The site on this anti-sigma factor antagonist from Gammaproteobacteria posed a problem of mixed chemistry. Its largely helical surface placed leucines beside glutamates, so a binder had to cover greasy side chains without stranding the neighbouring charges away from water or a polar partner.

The target sequence was: MLLKHRTQDNVDIVELGGRLVMADAAQARSELLAVVRRGTGRLVVDLSDVGFVDSSGLSVLIAAFKAIEERSGKMVLAGLSPEIQALLELTRLNEIFLVFADAERAVEYLVSAE

The starting binder was a nanobody: EVQLLESGGGEVQPGGSLRLSCAASGFTVSDYFMSWYRQAPGKQREWVSTISPEGRTYYAESVKGRFTISRDNAKNTLYLQMSSLRAEDTAVYYCAKITVTRGDELEIFYSWGQGTLVTVKP

This is the structural model for those sequences.
Amino acid sequence: MLLKHRTQDNVDIVELGGRLVMADAAQARSELLAVVRRGTGRLVVDLSDVGFVDSSGLSVLIAAFKAIEERSGKMVLAGLSPEIQALLELTRLNEIFLVFADAERAVEYLVSAE
Amino acid sequence: EVQLLESGGGEVQPGGSLRLSCAASGFTVSDYFMSWYRQAPGKQREWVSTISPEGRTYYAESVKGRFTISRDNAKNTLYLQMSSLRAEDTAVYYCAKITVTRGDELEIFYSWGQGTLVTVKP
Repeated sequence: MLLKHRTQDNVDIVELGGRLVMADAAQARSELLAVVRRGTGRLVVDLSDVGFVDSSGLSVLIAAFKAIEERSGKMVLAGLSPEIQALLELTRLNEIFLVFADAERAVEYLVSAE
Repeated sequence: EVQLLESGGGEVQPGGSLRLSCAASGFTVSDYFMSWYRQAPGKQREWVSTISPEGRTYYAESVKGRFTISRDNAKNTLYLQMSSLRAEDTAVYYCAKITVTRGDELEIFYSWGQGTLVTVKP
């Protein structure tokens, strides 16, 4: 229920839900890294149903980003709330992650970039 | 020592207005991301609004257009101007200072005030 995975147009889409915090971070990390390792190398992380993210949650996103770069893949984010957008600016992670309004726009970007 | 003291809460009728204040000491308000959060009885603490050091403001969708975050640097005070209040705005409102430290891991720390109660009569 915390994480849903689907593939569209040879892009992996991971939908996260609820709160991405310390209590759930270890499982979210394990599942997201599994998608990175066995997936297409093109990943959208959809945060549209995520209400809150702490430093543990940000570390999960960073770990997935590093892992997909190691296989020369691409990861982008979609559907950030204004609170999470402020958090990316606060941590300067807005300089690392590409962010799209929704998963469909993110998929379009990743498909066209090939 | 970092201290945050909220005030300005009280009872108000639906449609009314209140201004909350958060007097800060031990740091300069304009140097940090400052936020308002609220917590209704039996619910988790909910983000309301944030102001950046550069003055950029962010609002939860539920309050956008009704609430305004601001600060007075001469008084070292954060404000939340609330208007068009509704019953669902009833909560204890907390001021927060947000600090990020960067070492091997990213760490985010919140310093909280004790809160001020806002009650909007049904």

All structures were computed, and the effect of each replacement was judged from those predictions, with nothing measured. Numbering runs sequentially along each chain, not by an antibody scheme, and residues belong to the binder unless marked as the target's.

In the starting model, F33 of CDR1 lay against target E89 and L90, and R56 and Y58 of CDR2 converged on target E89. Framework residues Y37 and W47 met target E83, while CDR3 covered target S55, L58, L87, L90 and T91.

## Trial 1: R56→N

The replacement R56→N in CDR2 underperformed the starting design in silico. Arginine had rested against target E89 and formed a salt bridge with it, whereas the variant could not be placed reliably on the target. Asparagine, shorter and neutral, probably could not stand in for that charge pair.

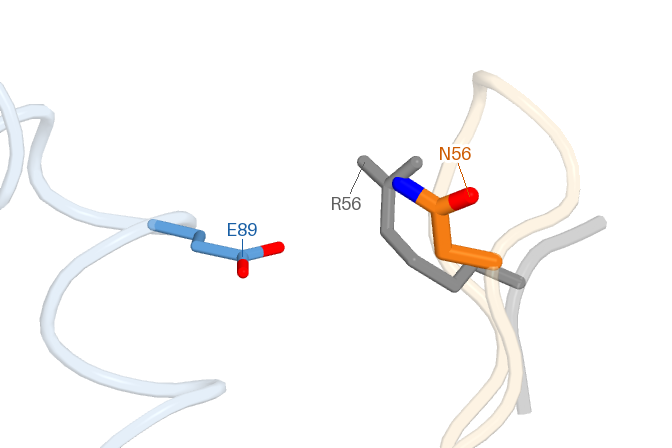
R56→N is shown near target E89, with the old side chain gray, the new one orange and the target's residues blue. Dashes in these pictures mark polar contacts in a single prediction; the text goes by what most predictions agree on, which may be fewer bonds.

## Trial 2: R56→V

R56→V also underperformed the start, which remained the running best. No dependable binding arrangement emerged. Valine offered a nonpolar surface, but neither the reach nor the charge with which arginine had met target E89.

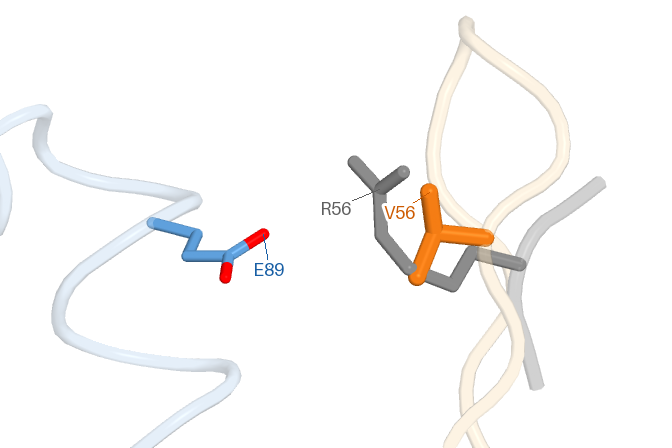
R56→V is shown near target E89.

## Trial 3: Y58→V and V100→F

Together, Y58→V in CDR2 and V100→F in CDR3 underperformed by a wide margin. Y58 had touched target A86 and hydrogen-bonded to target E89, and V100 had sat against target L90. The variant's placement was uncertain, and either the lost ring or the added bulk could have been responsible.

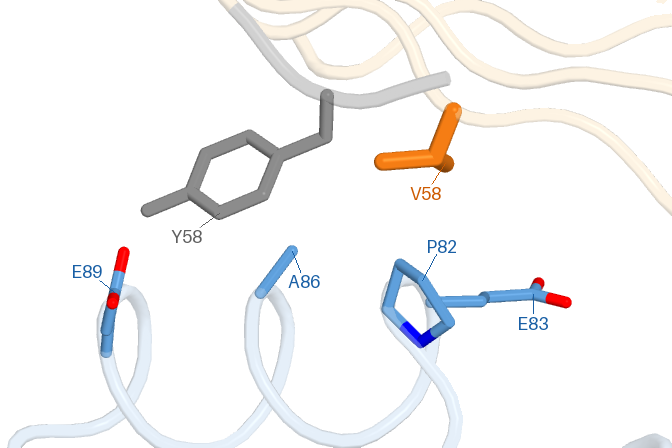
Y58→V is shown with target P82, E83, A86 and E89.

## Trial 4: I108→M

With I108→M in CDR3, the design performed on a par with the start, and the replacement was not kept. Isoleucine had contacted target S55 and L87, and the longer methionine reached target D54 and L58 as well. Touching more of the surface brought no clear predicted benefit.

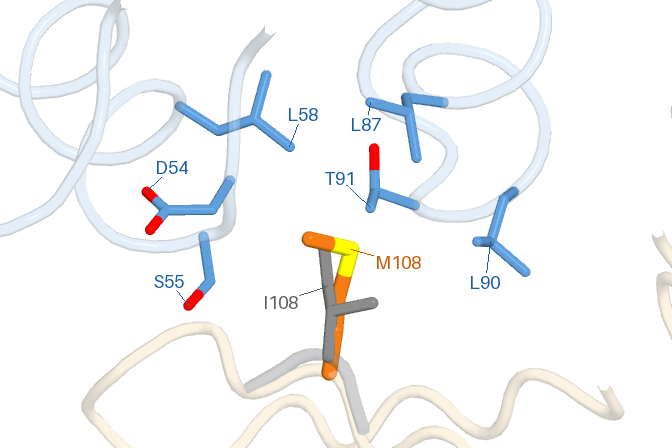
I108→M is shown with target D54, S55, L58, L87, L90 and T91.

## Trial 5: I98→M

I98→M in CDR3 outperformed the start in silico and became the running best. Both side chains lay against target L90, but nearby I108 traded its packing against target S55 and L87 for a backbone hydrogen bond to target S55 and contact with target L90. The flexible, unbranched methionine may have let the loop settle more favorably around that leucine.

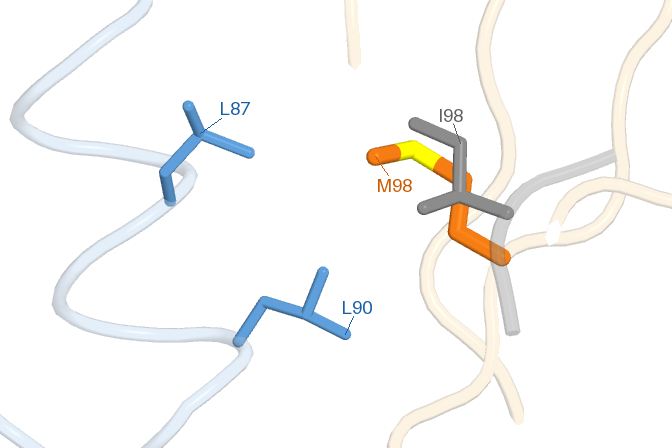
I98→M is shown with target L87 and L90.

## Trial 6: Y58→F

Y58→F greatly underperformed the running best, which now carried M98. Tyrosine had stretched along target Q85, A86 and E89, hydrogen-bonding to the glutamate, but the phenylalanine variant found no convincing fit. Since only the hydroxyl was removed, that polar group appeared important for a ring of this size.

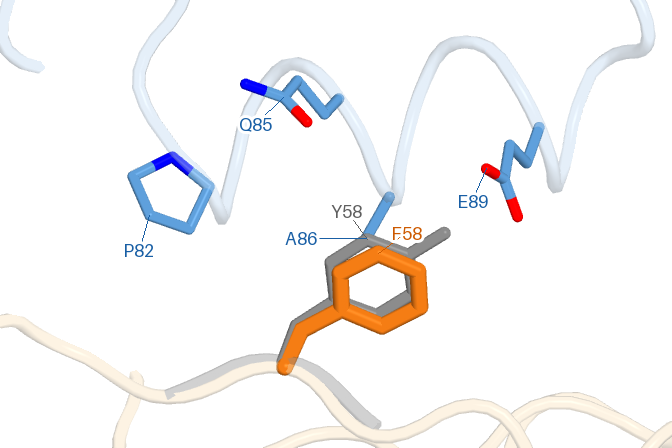
Y58→F is laid onto the earlier design's pose, beside target P82, Q85, A86 and E89.

## Trial 7: V29→F

The CDR1 replacement V29→F left performance essentially unchanged and was set aside. Neither valine nor phenylalanine made lasting contact with the target, consistent with a position outside the interface.

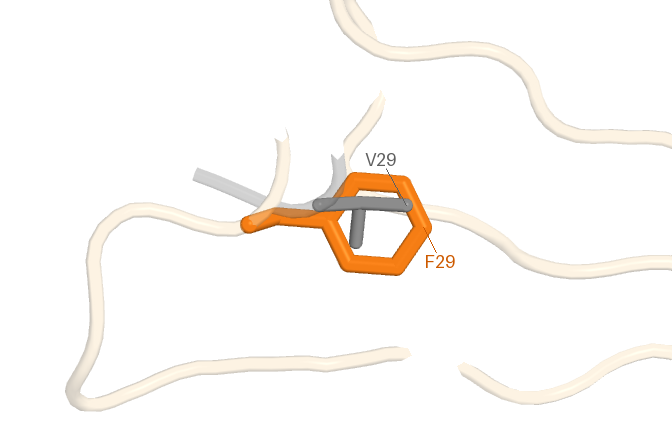
V29→F is shown with no target residue close enough to draw.

## Trial 8: Y59→F and I108→V

Combining Y59→F in CDR2 with I108→V gave a design that underperformed severely. Y59 had only grazed target P82, while I108 had contacted target L90 and T91 and made a backbone hydrogen bond to target S55. The new complex was too uncertain to interpret. Trimming I108 might have loosened the packing, but neither replacement was tested alone.

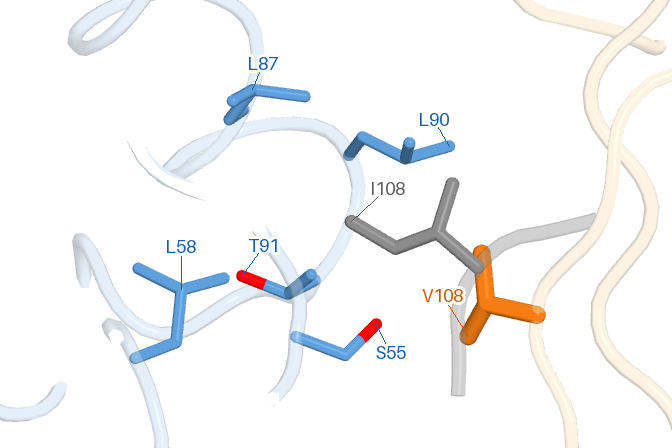
I108→V is laid onto the earlier design's pose, beside target S55, L58, L87, L90 and T91.

## Trial 9: R102→L

In CDR3, R102→L underperformed the running best by a large margin. Arginine had hydrogen-bonded to the backbone of target T91, next to a loop. A leucine side chain cannot make such a bond, which may explain why the variant had no well-defined position on the target.

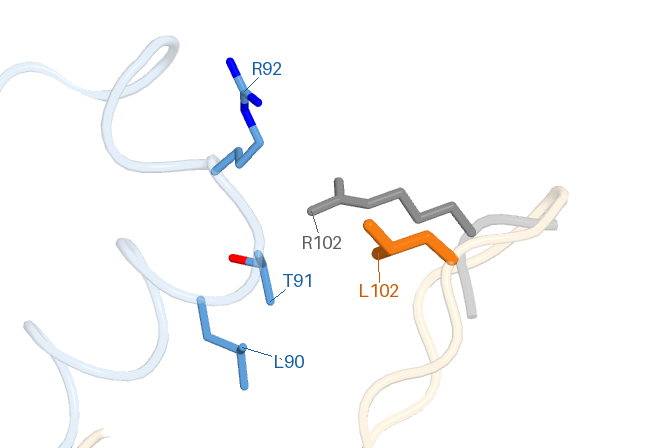
R102→L is shown with target L90, T91 and R92.

## Trial 10: L106→S and E107→Y

The adjacent CDR3 replacements L106→S and E107→Y underperformed heavily in silico. L106 had nestled against target T91 and L93, whereas E107 had merely brushed target S55. The variant yielded no trustworthy complex. Losing leucine's nonpolar surface was a plausible cause, although the new tyrosine could also have contributed.

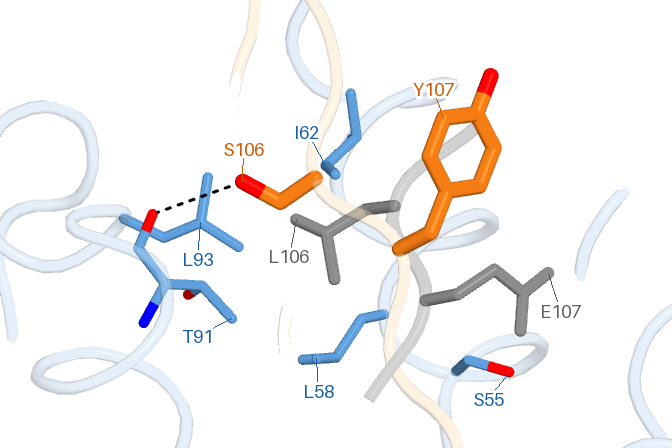
L106→S and E107→Y are shown with target S55, L58, I62, T91 and L93.

## Trial 11: F33→I

A design with F33→I in CDR1 greatly underperformed the running best. The phenyl ring had spanned target E89 and L90, and without it the binder's orientation was unresolved. The smaller, branched isoleucine probably could not reproduce that broad, flat contact.

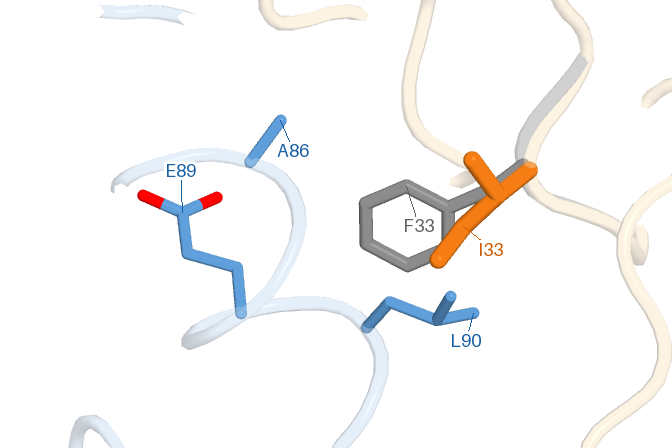
F33→I is laid onto the earlier design's pose, beside target A86, E89 and L90.

## Trial 12: R56→N with M98 present

Tried again on the M98 design, R56→N underperformed, this time by a wide margin. R56 had still formed its salt bridge to target E89, and the asparagine variant again lacked a reliable placement. The change in CDR3 had apparently not made that charge pair dispensable.

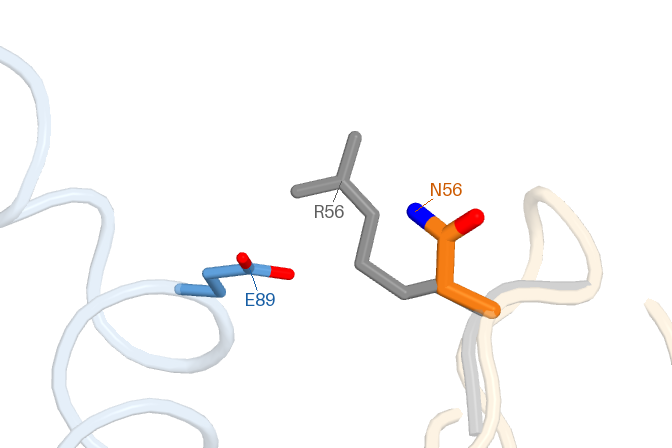
R56→N is laid onto the earlier design's pose, beside target E89.

## Trial 13: V29→F and F109→S

Pairing V29→F with F109→S in CDR3 outperformed the running best in silico, and both were carried forward alongside M98. Neither position touched the target consistently before or after, so the contacts did not explain the gain. Because V29→F alone had been neutral on the same background, F109→S probably contributed, either by itself or in concert with F29.

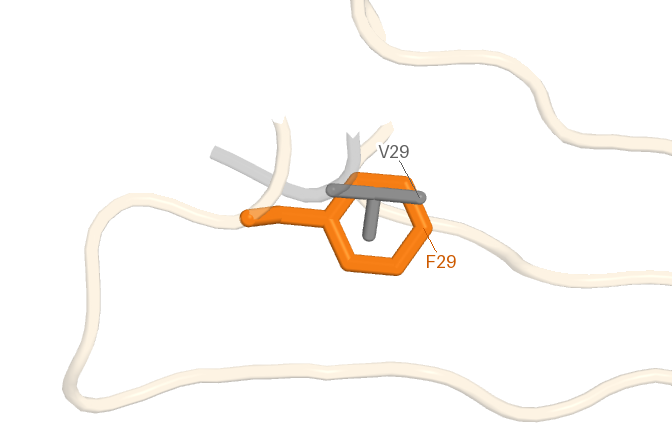
V29→F is shown without target residues, none being near enough to draw.

## Trial 14: Y58→W

Y58→W outperformed the running best and was retained. Tyrosine had contacted target Q85, A86 and E89, while tryptophan covered target P82, A86 and E89 and lacked the hydrogen bond to the glutamate. That bond was therefore not essential in itself. The larger indole may have compensated through broader packing, which phenylalanine could not supply.

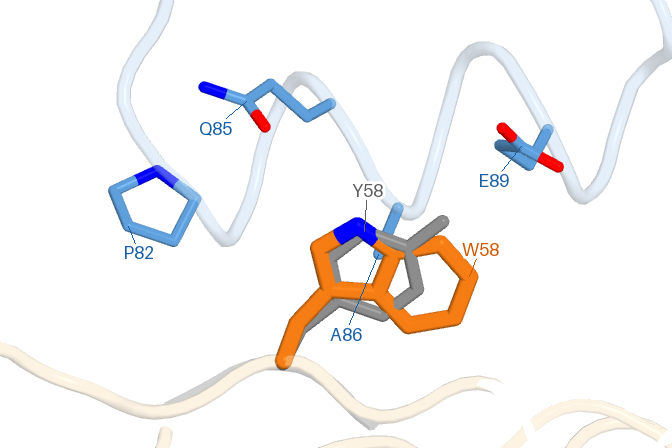
Y58→W is shown with target P82, Q85, A86 and E89.

## Trial 15: R56→Y

On the design now carrying W58, R56→Y underperformed sharply. The salt bridge to target E89 was no longer possible, and no credible complex was predicted. Polar, aliphatic and aromatic substitutes had all fallen short here, suggesting that arginine's positive charge, perhaps with its reach, was what mattered.

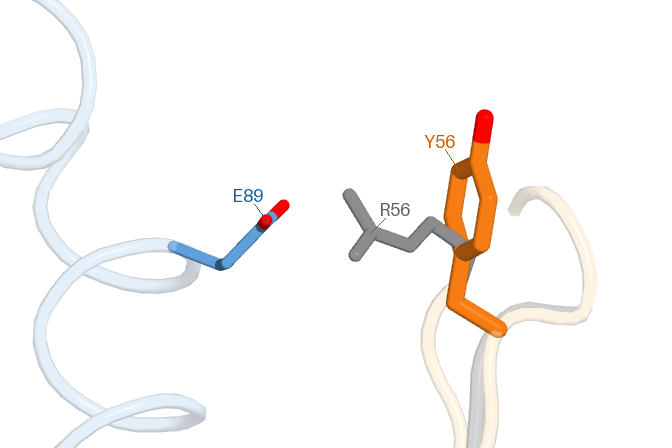
R56→Y is laid onto the earlier design's pose, beside target E89.

## Trial 16: L106→Y

L106→Y greatly underperformed in silico. Leucine had lain against target L58 and T91. Tyrosine instead met target I62, T91 and L93, and I108 lost its contact with target L90. The bulkier ring seemed to gain new neighbours at the expense of the loop's existing fit.

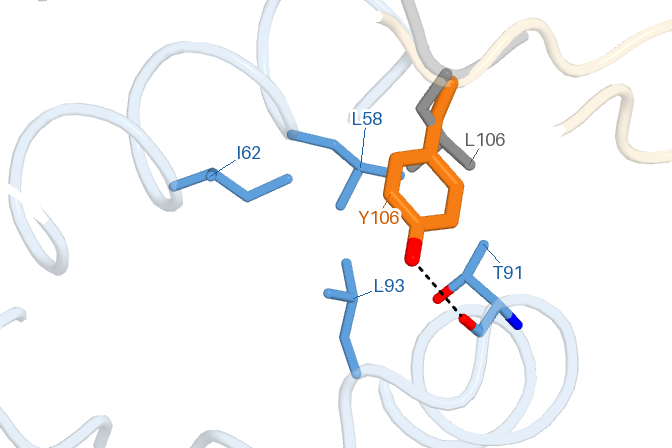
L106→Y is shown with target L58, I62, T91 and L93.

## Trial 17: Y110→I

The CDR3 replacement Y110→I underperformed by a large margin and left the binding geometry uncertain. Tyrosine had made only glancing contact with target L87, too little to explain the loss. It may instead have supported the shape of the loop.

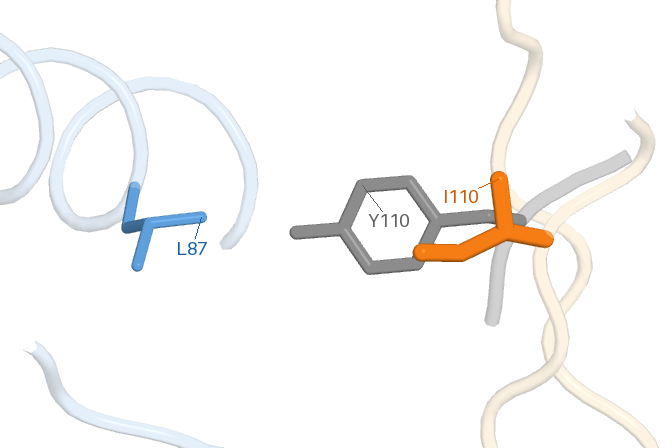
Y110→I is laid onto the earlier design's pose, beside target L87.

## What this target wanted from a binder

The overall best design carried V29→F, Y58→W, I98→M and F109→S. It far outperformed the start in silico, and its interface was predicted with confidence.

Its sequence was: EVQLLESGGGEVQPGGSLRLSCAASGFTFSDYFMSWYRQAPGKQREWVSTISPEGRTWYAESVKGRFTISRDNAKNTLYLQMSSLRAEDTAVYYCAKMTVTRGDELEISYSWGQGTLVTVKP

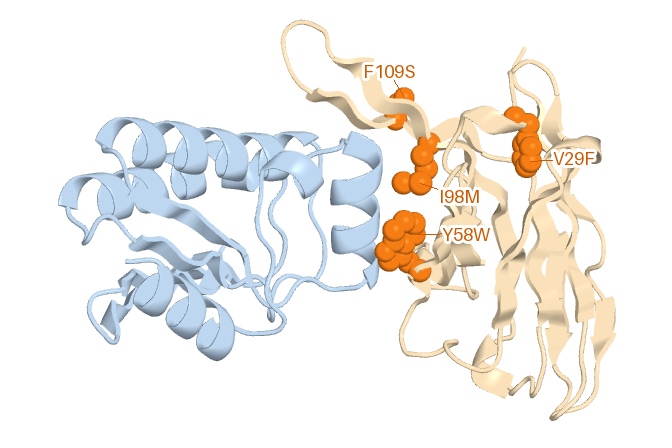
The whole final complex is shown with the target pale blue, the binder pale orange and the side chains that differ from the start as orange spheres.

The predictions favored nonpolar cover for the target's leucines, flanked by specific polar contacts. F33, M98, V100 and I108 gathered around target L90, with phenylalanine preferred to isoleucine at 33 and methionine preferred to it at 98. Leucine at 106 suited the surface at target L58 and T91. Arginine was favored at 56, pairing with target E89, and at 102, bonding to the backbone of target T91. Position 58 did best with tryptophan across target P82, A86 and E89. W47 and T50 also met that helix, but were never varied.

The predictions disfavored neutral replacements for either arginine, phenylalanine at 58, tyrosine at 106 and isoleucine at 110. Smaller side chains at 58, 106 and 108 and a larger one at 100 were also suspect, though each was tested only in a pair. Contacts alone were an incomplete guide, since positions with little or no hold on the target also shifted the predicted outcome.